# Reading a nanobody interface one side chain at a time

The starting design was a 114-residue nanobody aimed at an RNA polymerase sigma-70 region 2 domain-containing protein from Caproicibacter fermentans, or possibly just one domain of it.

Target sequence: MLIFFLSMLETDEDKNKFTLLYEKYRKLLFYVANQILKDDYLSEDAVHQTFLKIIDNLEKISEVDCHKTKSYLHHILLSSATNIYYNL

Starting nanobody: QVQLQESGGGLVQAGGSLRLSCAASGSNISYDFVGWYRQAPGKQREFVAISHGDITRYAGSVKGRFTISRDNAKNTVYLQMNSLEPEDTAVYYCNVIRSRTAYWGQGTQVTVSA

Folding the sequences together gives this model.
């Protein structure tokens, strides 16, 4: 999946920033989604939906490893997982 | 699992429009990543557009001119291409990404003449 997301980005700076975000938060976001969805396939989809939204908002993230960034990704993940849950 | 068939390609003059269709069969693609990529002769396949849920994203070179959409009832993805330029000439592929598996169509040729 990481390579697929990187194909959507144009600059090396954006690719590097996204790679750091993906590697740092992917597993945490999966865990959070799985607590709601209790399904590995749906949880992976929620995580991927979250990172697709991050691509469109990458400029809003100045630091990868900070509390504000973690909270931002968490809120997007909750929205994505909740939408999947109610469309089951 | 999923089979994809593109259609709607052809020859068009610069400034013209085309609408590409990608019909999916085998399973419902409503919750998958669906997208369009293109490959010009001698070049690598490049990203054009993607849709997932409420989110769409476009390559910078097509933003404002191309629109991806889908009709989940028909299990079909579209690419509306406006203001076509000769550099848009390529084979256009739709794809579906489910988990870690990518499914590709066979492609449809788009040729834009000056």
């Amino acid at each position: 999946m990481l390579i697929f997301f990187l194909s959507m980005l144009e600059t090396d700076e954006d690719k590097n920033k996204f790679t750091l975000l993906y590697e740092k938060y992917r597993k945490l976001l999966f865990y959070v989604a799985n607590q709601i969805l209790k399904d590995d396939y749906l949880s992976e989809d929620a995580v991927h939906q979250t990172f697709l939204k991050i691509i469109d908002n990458l400029e809003k993230i100045s630091e990868v490893d900070c509390h504000k960034t973690k909270s931002y990704l968490h809120h997007i993940l909750l929205s994505s997982a909740t939408n999947i849950y109610y469309n089951l | 699992q999923v089979q994809l068939q593109e259609s709607g390609g052809g020859l068009v003059q610069a400034g013209g429009s085309l609408r590409l269709s990608c019909a999916a069969s085998g399973s419902n693609i409503s919750y998958d990543f669906v997208g369009w990529y293109r490959q010009a002769p001698g070049k690598q396949r490049e990203f054009v557009a993607i849709s997932h849920g409420d989110i769409t994203r476009y390559a910078g070179s097509v933003k404002g001119r191309f629109t991806i959409s889908r009709d989940n009832a028909k299990n079909t993805v579209y690419l509306q291409m406006n203001s076509l330029e000769p550099e848009d000439t390529a084979v256009y592929y739709c794809n579906v990404i489910r988990s870690r598996t990518a499914y590709w169509g066979q492609g449809t040729q788009v040729t834009v003449s000056a």

Residues are numbered sequentially along each chain, without an antibody numbering scheme. Every structure and outcome here was computed from models of the interface, and none was measured.

The nanobody sat against a mostly helical surface. Its CDR1 residue Phe33, with Tyr37, Phe47 and Ile50, covered a largely greasy patch around the target's Phe4, Phe5, Met8 and Leu52. CDR2 ran alongside the target from Asp45 to Asp56, while CDR3 reached the target's Met1, Tyr41 and Glu44. In each round, a script made one change to the current lead, the best design up to that point.

## CDR1 and the greasy patch

Round 1 tried Phe33Asp, removing a binder ring that lay against the target's Phe5, His48 and Leu52. The change was predicted to hurt binding. The model could not place the aspartate reliably, but burying a charge among mostly nonpolar groups is generally costly, which may be the reason.

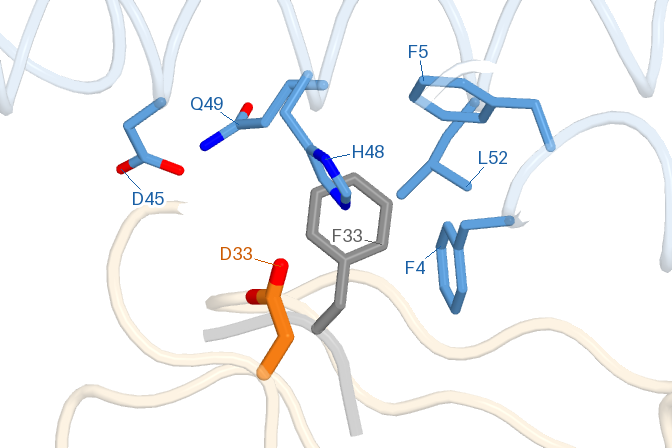
Phe33Asp, with the old side chain in gray, the new one in orange and target residues, including Phe5, His48 and Leu52, in blue. These views use one predicted model apiece and draw its polar contacts as dashes; the text goes by what most predictions agree on, which may be fewer bonds.

Round 2 replaced the same ring with a small hydrophobic group, Phe33Val. The model said this left the interface about as strong as before. Valine touched the target's Phe4 instead. The binder's Asp32 gained a hydrogen bond to target Tyr41, and its His52 settled against target Asp45 and His48, so neighbors may have made up for the missing ring.

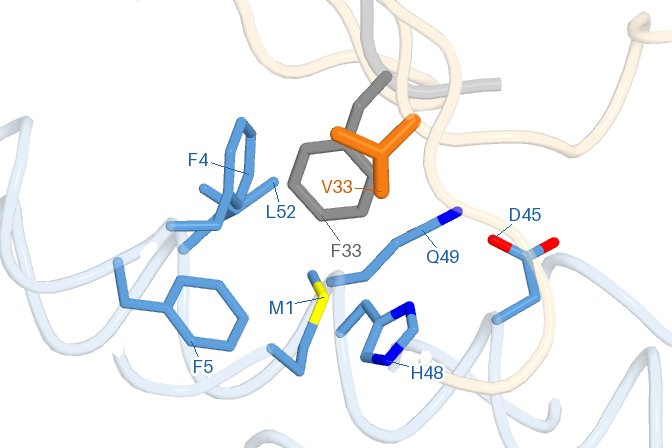
Phe33Val among target residues including Phe4, Phe5, His48 and Leu52.

Round 3 put a polar, uncharged residue in that spot with Phe33Gln. Versus the current lead, it was predicted to bind about equally well. Glutamine leaned on the target's His48 and hydrogen-bonded to it, while the binder's Phe47, Ile50 and His52 picked up contacts. Those gains plausibly offset the loss, and Phe33 stayed.

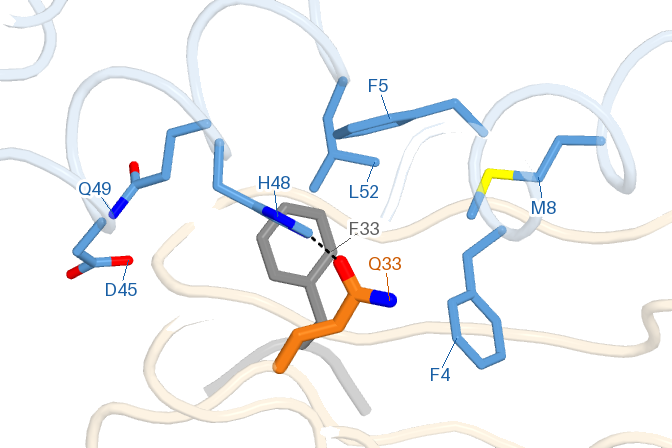
Phe33Gln with the target's Phe5, His48 and Leu52.

## The CDR2 and CDR3 flanks

Round 4 made Ile55Val in CDR2, trimming a side chain that rested on the target's Leu52 and Lys53. Following the change, the complex showed essentially unchanged predicted binding. Valine's placement was too uncertain to say what it touched or why the trim mattered so little.

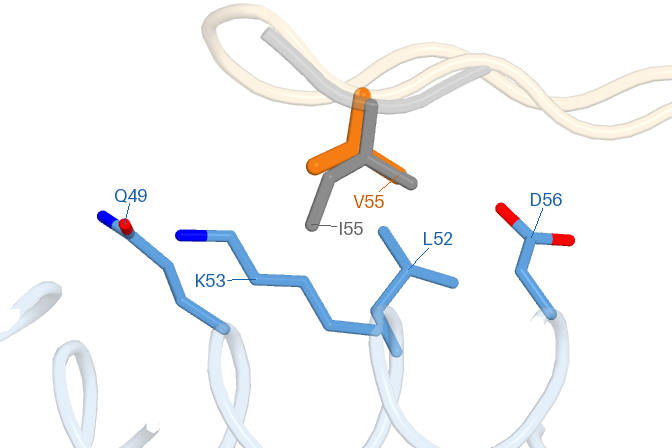
Ile55Val beside the target's Leu52 and Lys53.

Round 5 moved to CDR3 with Ser99Lys. The serine had touched the target's Tyr41 and hydrogen-bonded to its Glu44. The change was neutral for predicted binding. Lysine kept the Tyr41 contact but lost the hydrogen bond and formed no salt bridge, a reminder that opposite charges nearby do not necessarily pair up.

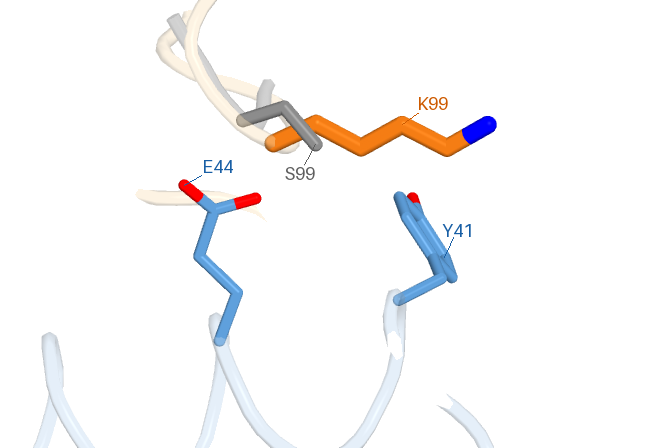
Ser99Lys with the target's Tyr41 and Glu44.

Round 6 tested Ile97Arg, where the binder met the target's Met1 and Phe4. The model said the interface held at about the same strength. Arginine touched the same residues, probably because the hydrocarbon part of its long side chain could stand in for isoleucine. None of these flank changes was kept.

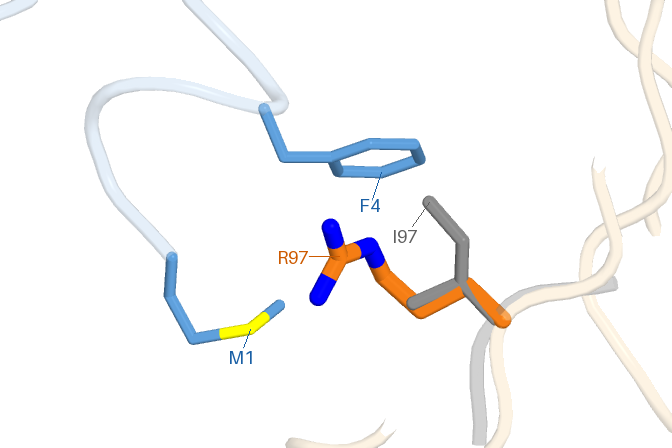
Ile97Arg next to the target's Met1 and Phe4.

Round 7 revisited the binder isoleucine lying on target Leu52 and Lys53, this time with Ile55Tyr. Versus the current lead, the variant was predicted to bind better, and it became the new lead. Tyrosine gave up Lys53, kept Leu52, and both touched and hydrogen-bonded to the target's Asp56. A ring tipped with a hydroxyl seems to suit this boundary between greasy and acidic surface.

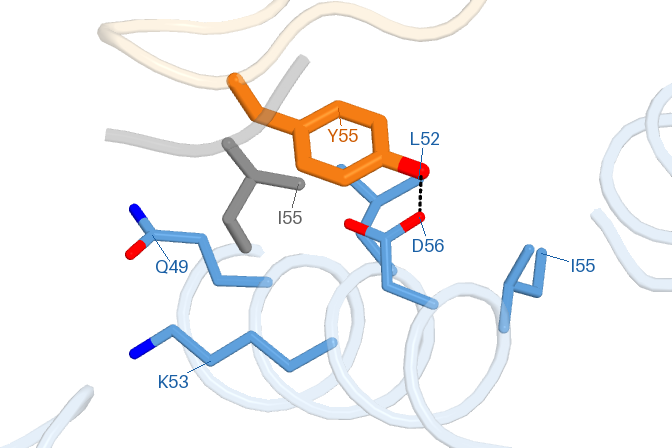
Ile55Tyr with the target's Leu52, Lys53 and Asp56.

Round 8 introduced Arg100Pro in CDR3. The arginine formed a salt bridge with the target's Glu44 but also sat near its positively charged Arg26. Following the change, modelled binding stayed about level, and the lead stood. Proline made no lasting contact, though the binder's Ser99 now reached target Met1. Losing an attraction and a repulsion together may have roughly balanced out.

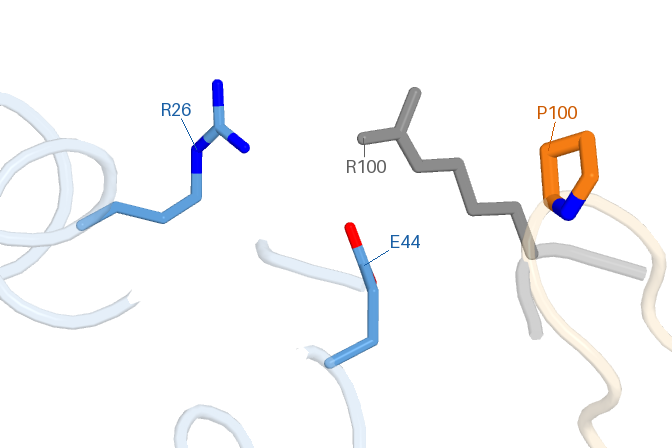
Arg100Pro near the target's Arg26 and Glu44.

## The rim and center of CDR1

Round 9 tried Asp32Leu, at a binder residue that only grazed the target's Tyr41. The change was predicted to hurt binding. Leucine could not be positioned with confidence, and so faint an original contact does not explain the loss.

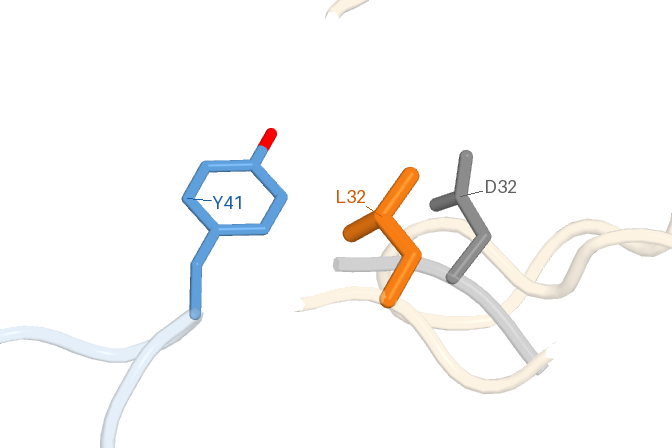
Asp32Leu beside the target's Tyr41.

Round 10 repeated Phe33Val, now in the lead carrying Tyr55, where the ring touched the target's Met1, Phe4, His48 and Leu52. The model said it weakened the interface, and it gave no dependable placement for the valine. The same change had been neutral in round 2. Perhaps the neighbors could no longer compensate; either way, tolerance in one design did not transfer to its successor.

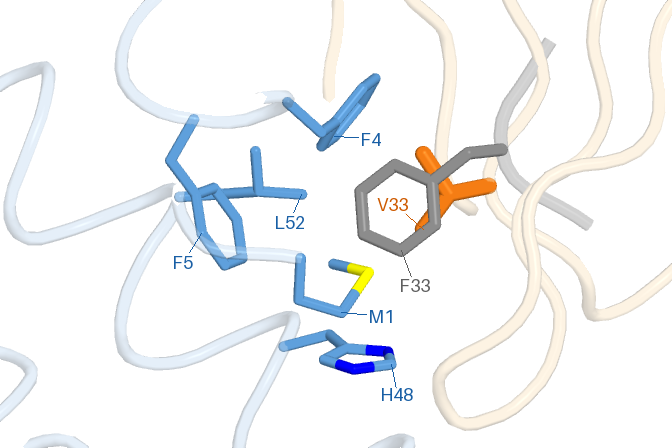
Phe33Val with the target's Met1, Phe4, His48 and Leu52.

## Around the target's Asp45 and Tyr41

Round 11 made Gly53Arg in CDR2, where glycine had no consistent contact with the target. Versus the current lead, the variant was expected to bind better, and it took over as lead. Arginine lay against the target's Asp45 and formed a salt bridge with it. The likely benefit was a complementary charge at a previously unused position.

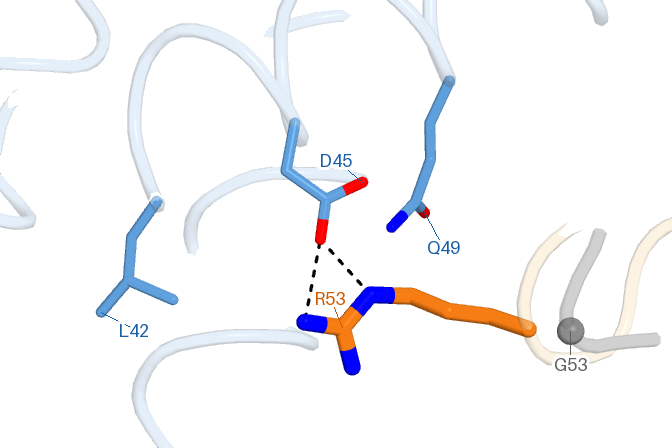
Gly53Arg with the target's Leu42, Asp45 and Gln49.

Round 12 stripped the neighboring side chain with His52Gly. The histidine had hydrogen-bonded to the target's Asp45 and rested on its Gln49. Following the change, the complex showed impaired predicted binding. Glycine replaced neither contact and may also have loosened the loop. The binder's Arg100 was no longer close to target Arg26, but any relief from that was evidently too small.

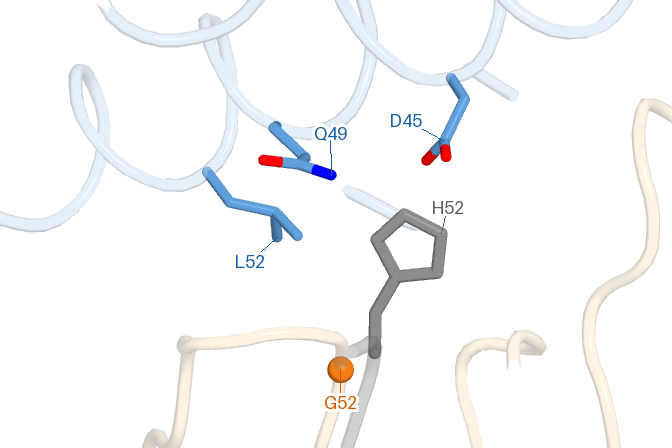
His52Gly with the target's Asp45, Gln49 and Leu52.

Round 13 tested Tyr31Ile at a CDR1 position that just brushed the target's Tyr41. The change was computed to be neutral for binding and was not kept. Isoleucine sat more firmly against Tyr41, which suggests that extra packing at this edge was worth little.

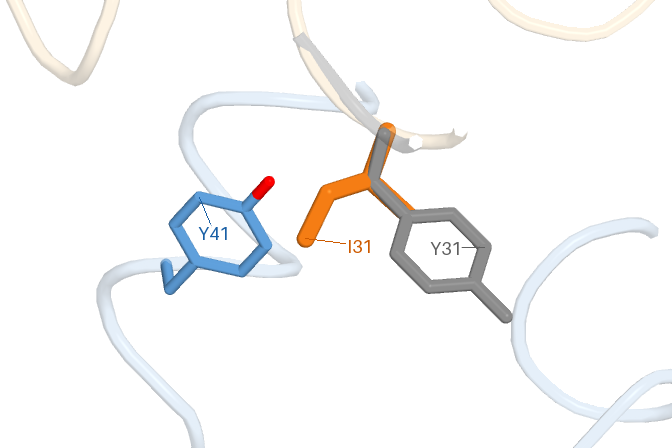
Tyr31Ile next to the target's Tyr41.

## CDR2 and the neighboring core

Round 14 brought Arg57Trp. The binder's arginine had lain across the target's Met8 and Ile55 and made a salt bridge with its Asp56. The model said the change weakened the interface. Tryptophan touched Met8 and Asp56 and hydrogen-bonded to the latter, but the charge pairing was gone. The binder's Tyr55 also lost its packing against Asp56 and a hydrogen bond to the target's Leu52 backbone. Despite some gains elsewhere, the bulky, neutral ring seems to have served this acidic site less well.

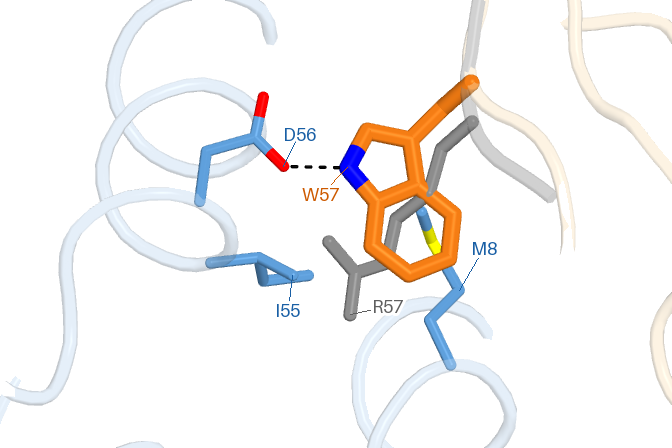
Arg57Trp with the target's Met8, Ile55 and Asp56.

Round 15 tried His52Tyr, again replacing the histidine that bonded to target Asp45 and touched Gln49. Versus the current lead, it was predicted to bind far better, and it became the lead. Tyrosine preserved the Asp45 hydrogen bond while spreading over the target's His48, Gln49 and Leu52. The binder's Arg100 also reached target Met1, although Tyr55 lost its bond to the Leu52 backbone. The larger ring probably filled space that histidine had left open, without sacrificing the polar anchor.

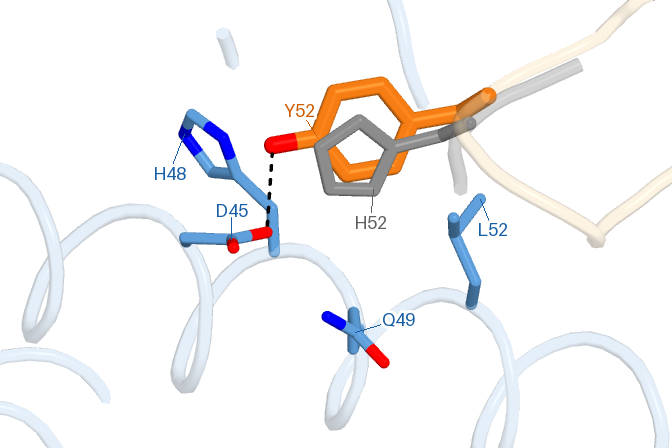
His52Tyr with the target's Asp45, His48, Gln49 and Leu52.

Round 16 enlarged another binder ring with Phe33Trp. Phenylalanine now nestled among the target's Met1, Phe4, Phe5, His48 and Leu52. Following the change, modelled binding was impaired. Tryptophan reached Met8 but let go of Phe4 and His48. The binder's Ile50 also lost target Phe4 and its Tyr52 lost target His48, with new contacts elsewhere apparently not making up for it. The larger ring may have crowded its neighbors.

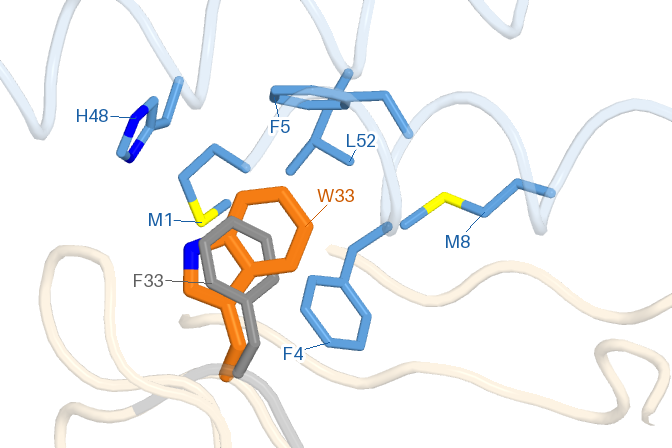
Phe33Trp among the target's Met1, Phe4, Phe5, Met8, His48 and Leu52.

Round 17 restored an original residue with Tyr55Ile, removing the ring that touched target Leu52 and hydrogen-bonded to Asp56. The change was predicted to hurt binding badly. Isoleucine returned to the target's Leu52 and Lys53, with no hydroxyl to offer Asp56. Together with round 7, this pointed to the reach toward Asp56 as tyrosine's likely advantage.

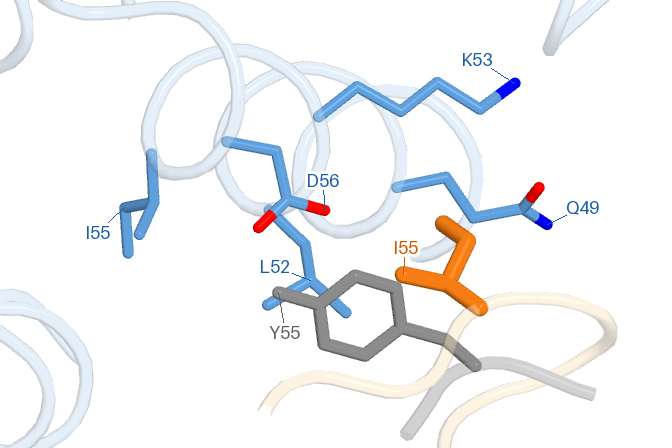
Tyr55Ile with the target's Leu52, Lys53 and Asp56.

Round 18 made Arg53Asn, replacing the binder residue that lay along the target's Asp45 in a salt bridge. The model said this weakened the interface. Asparagine still hydrogen-bonded to Asp45, but a short, neutral amide was apparently a poorer partner than a positive charge.

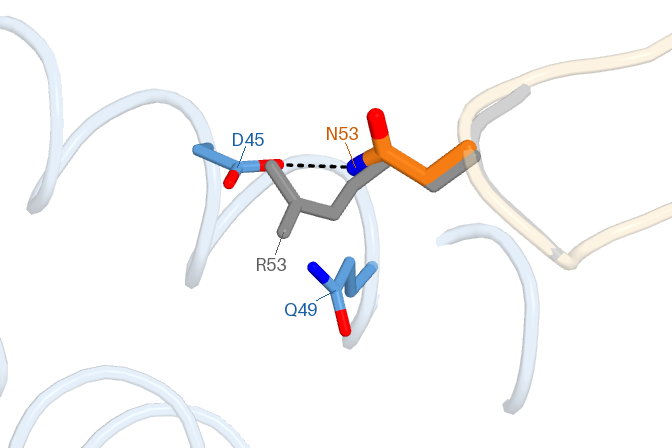
Arg53Asn beside the target's Asp45 and Gln49.

Round 19 exchanged that same salt-bridging arginine for an aromatic residue, Arg53Tyr. Versus the current lead, it was predicted to bind far worse. Tyrosine both touched and hydrogen-bonded to target Asp45, yet it too lacked the charge. That fits a preference for a positive residue here, though the contacts do not explain why tyrosine fell further than asparagine.

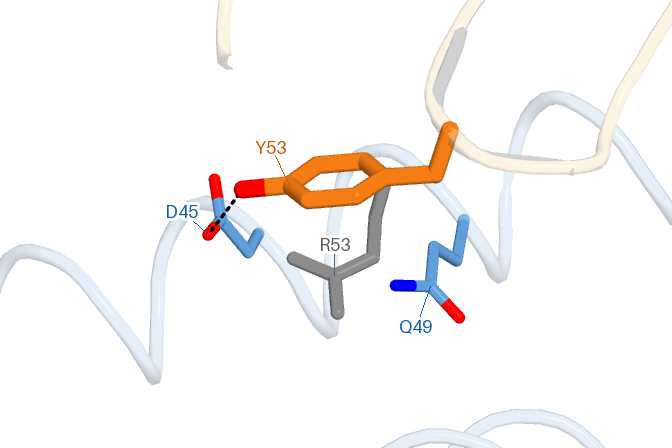
Arg53Tyr beside the target's Asp45 and Gln49.

## What this target wants from a binder

The best design was the lead from round 15, carrying His52Tyr, Gly53Arg and Ile55Tyr, all in CDR2. It was predicted to bind far better than the start, with moderate confidence in the modelled interface.

Final nanobody: QVQLQESGGGLVQAGGSLRLSCAASGSNISYDFVGWYRQAPGKQREFVAISYRDYTRYAGSVKGRFTISRDNAKNTVYLQMNSLEPEDTAVYYCNVIRSRTAYWGQGTQVTVSA

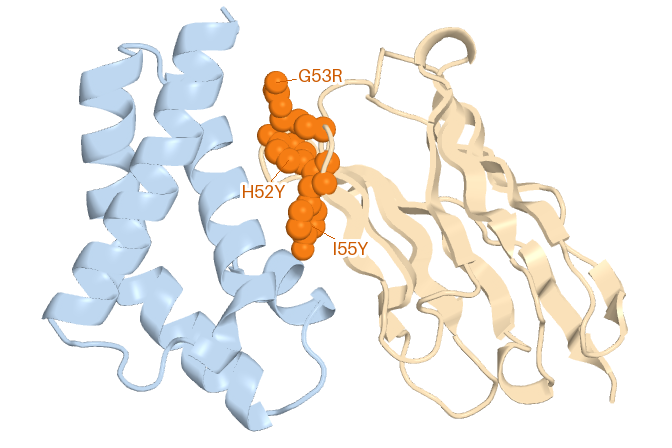
The final complex, with the target in pale blue, the binder in pale orange and the side chains that differ from the start as orange spheres.

The predictions favored a CDR2 that combined rings with positive charges. Tyrosines at binder positions 52 and 55 covered the target's Leu52 while hydrogen-bonding to its Asp45 and Asp56, respectively. Arginines at 53 and 57 formed salt bridges with those same aspartates. Each acid thus had both a tyrosine and an arginine as partners.

Over the greasy patch, the predictions favored keeping Phe33, since nothing tried there surpassed it. The binder's Tyr37, Phe47 and Ile50 contacted the target's Phe4, Ser7 and Met8 between them, and its Gly60 backbone bonded to target Glu10, but these positions were never varied. Binder positions 31, 97, 99 and 100 each tolerated the one substitution tried, without a predicted gain.

The models argued against uncharged replacements for Arg53 or Arg57, glycine at 52, isoleucine in place of Tyr55, and leucine at 32. At position 33 they disfavored aspartate, the bulk of tryptophan and, with Tyr55 present, valine.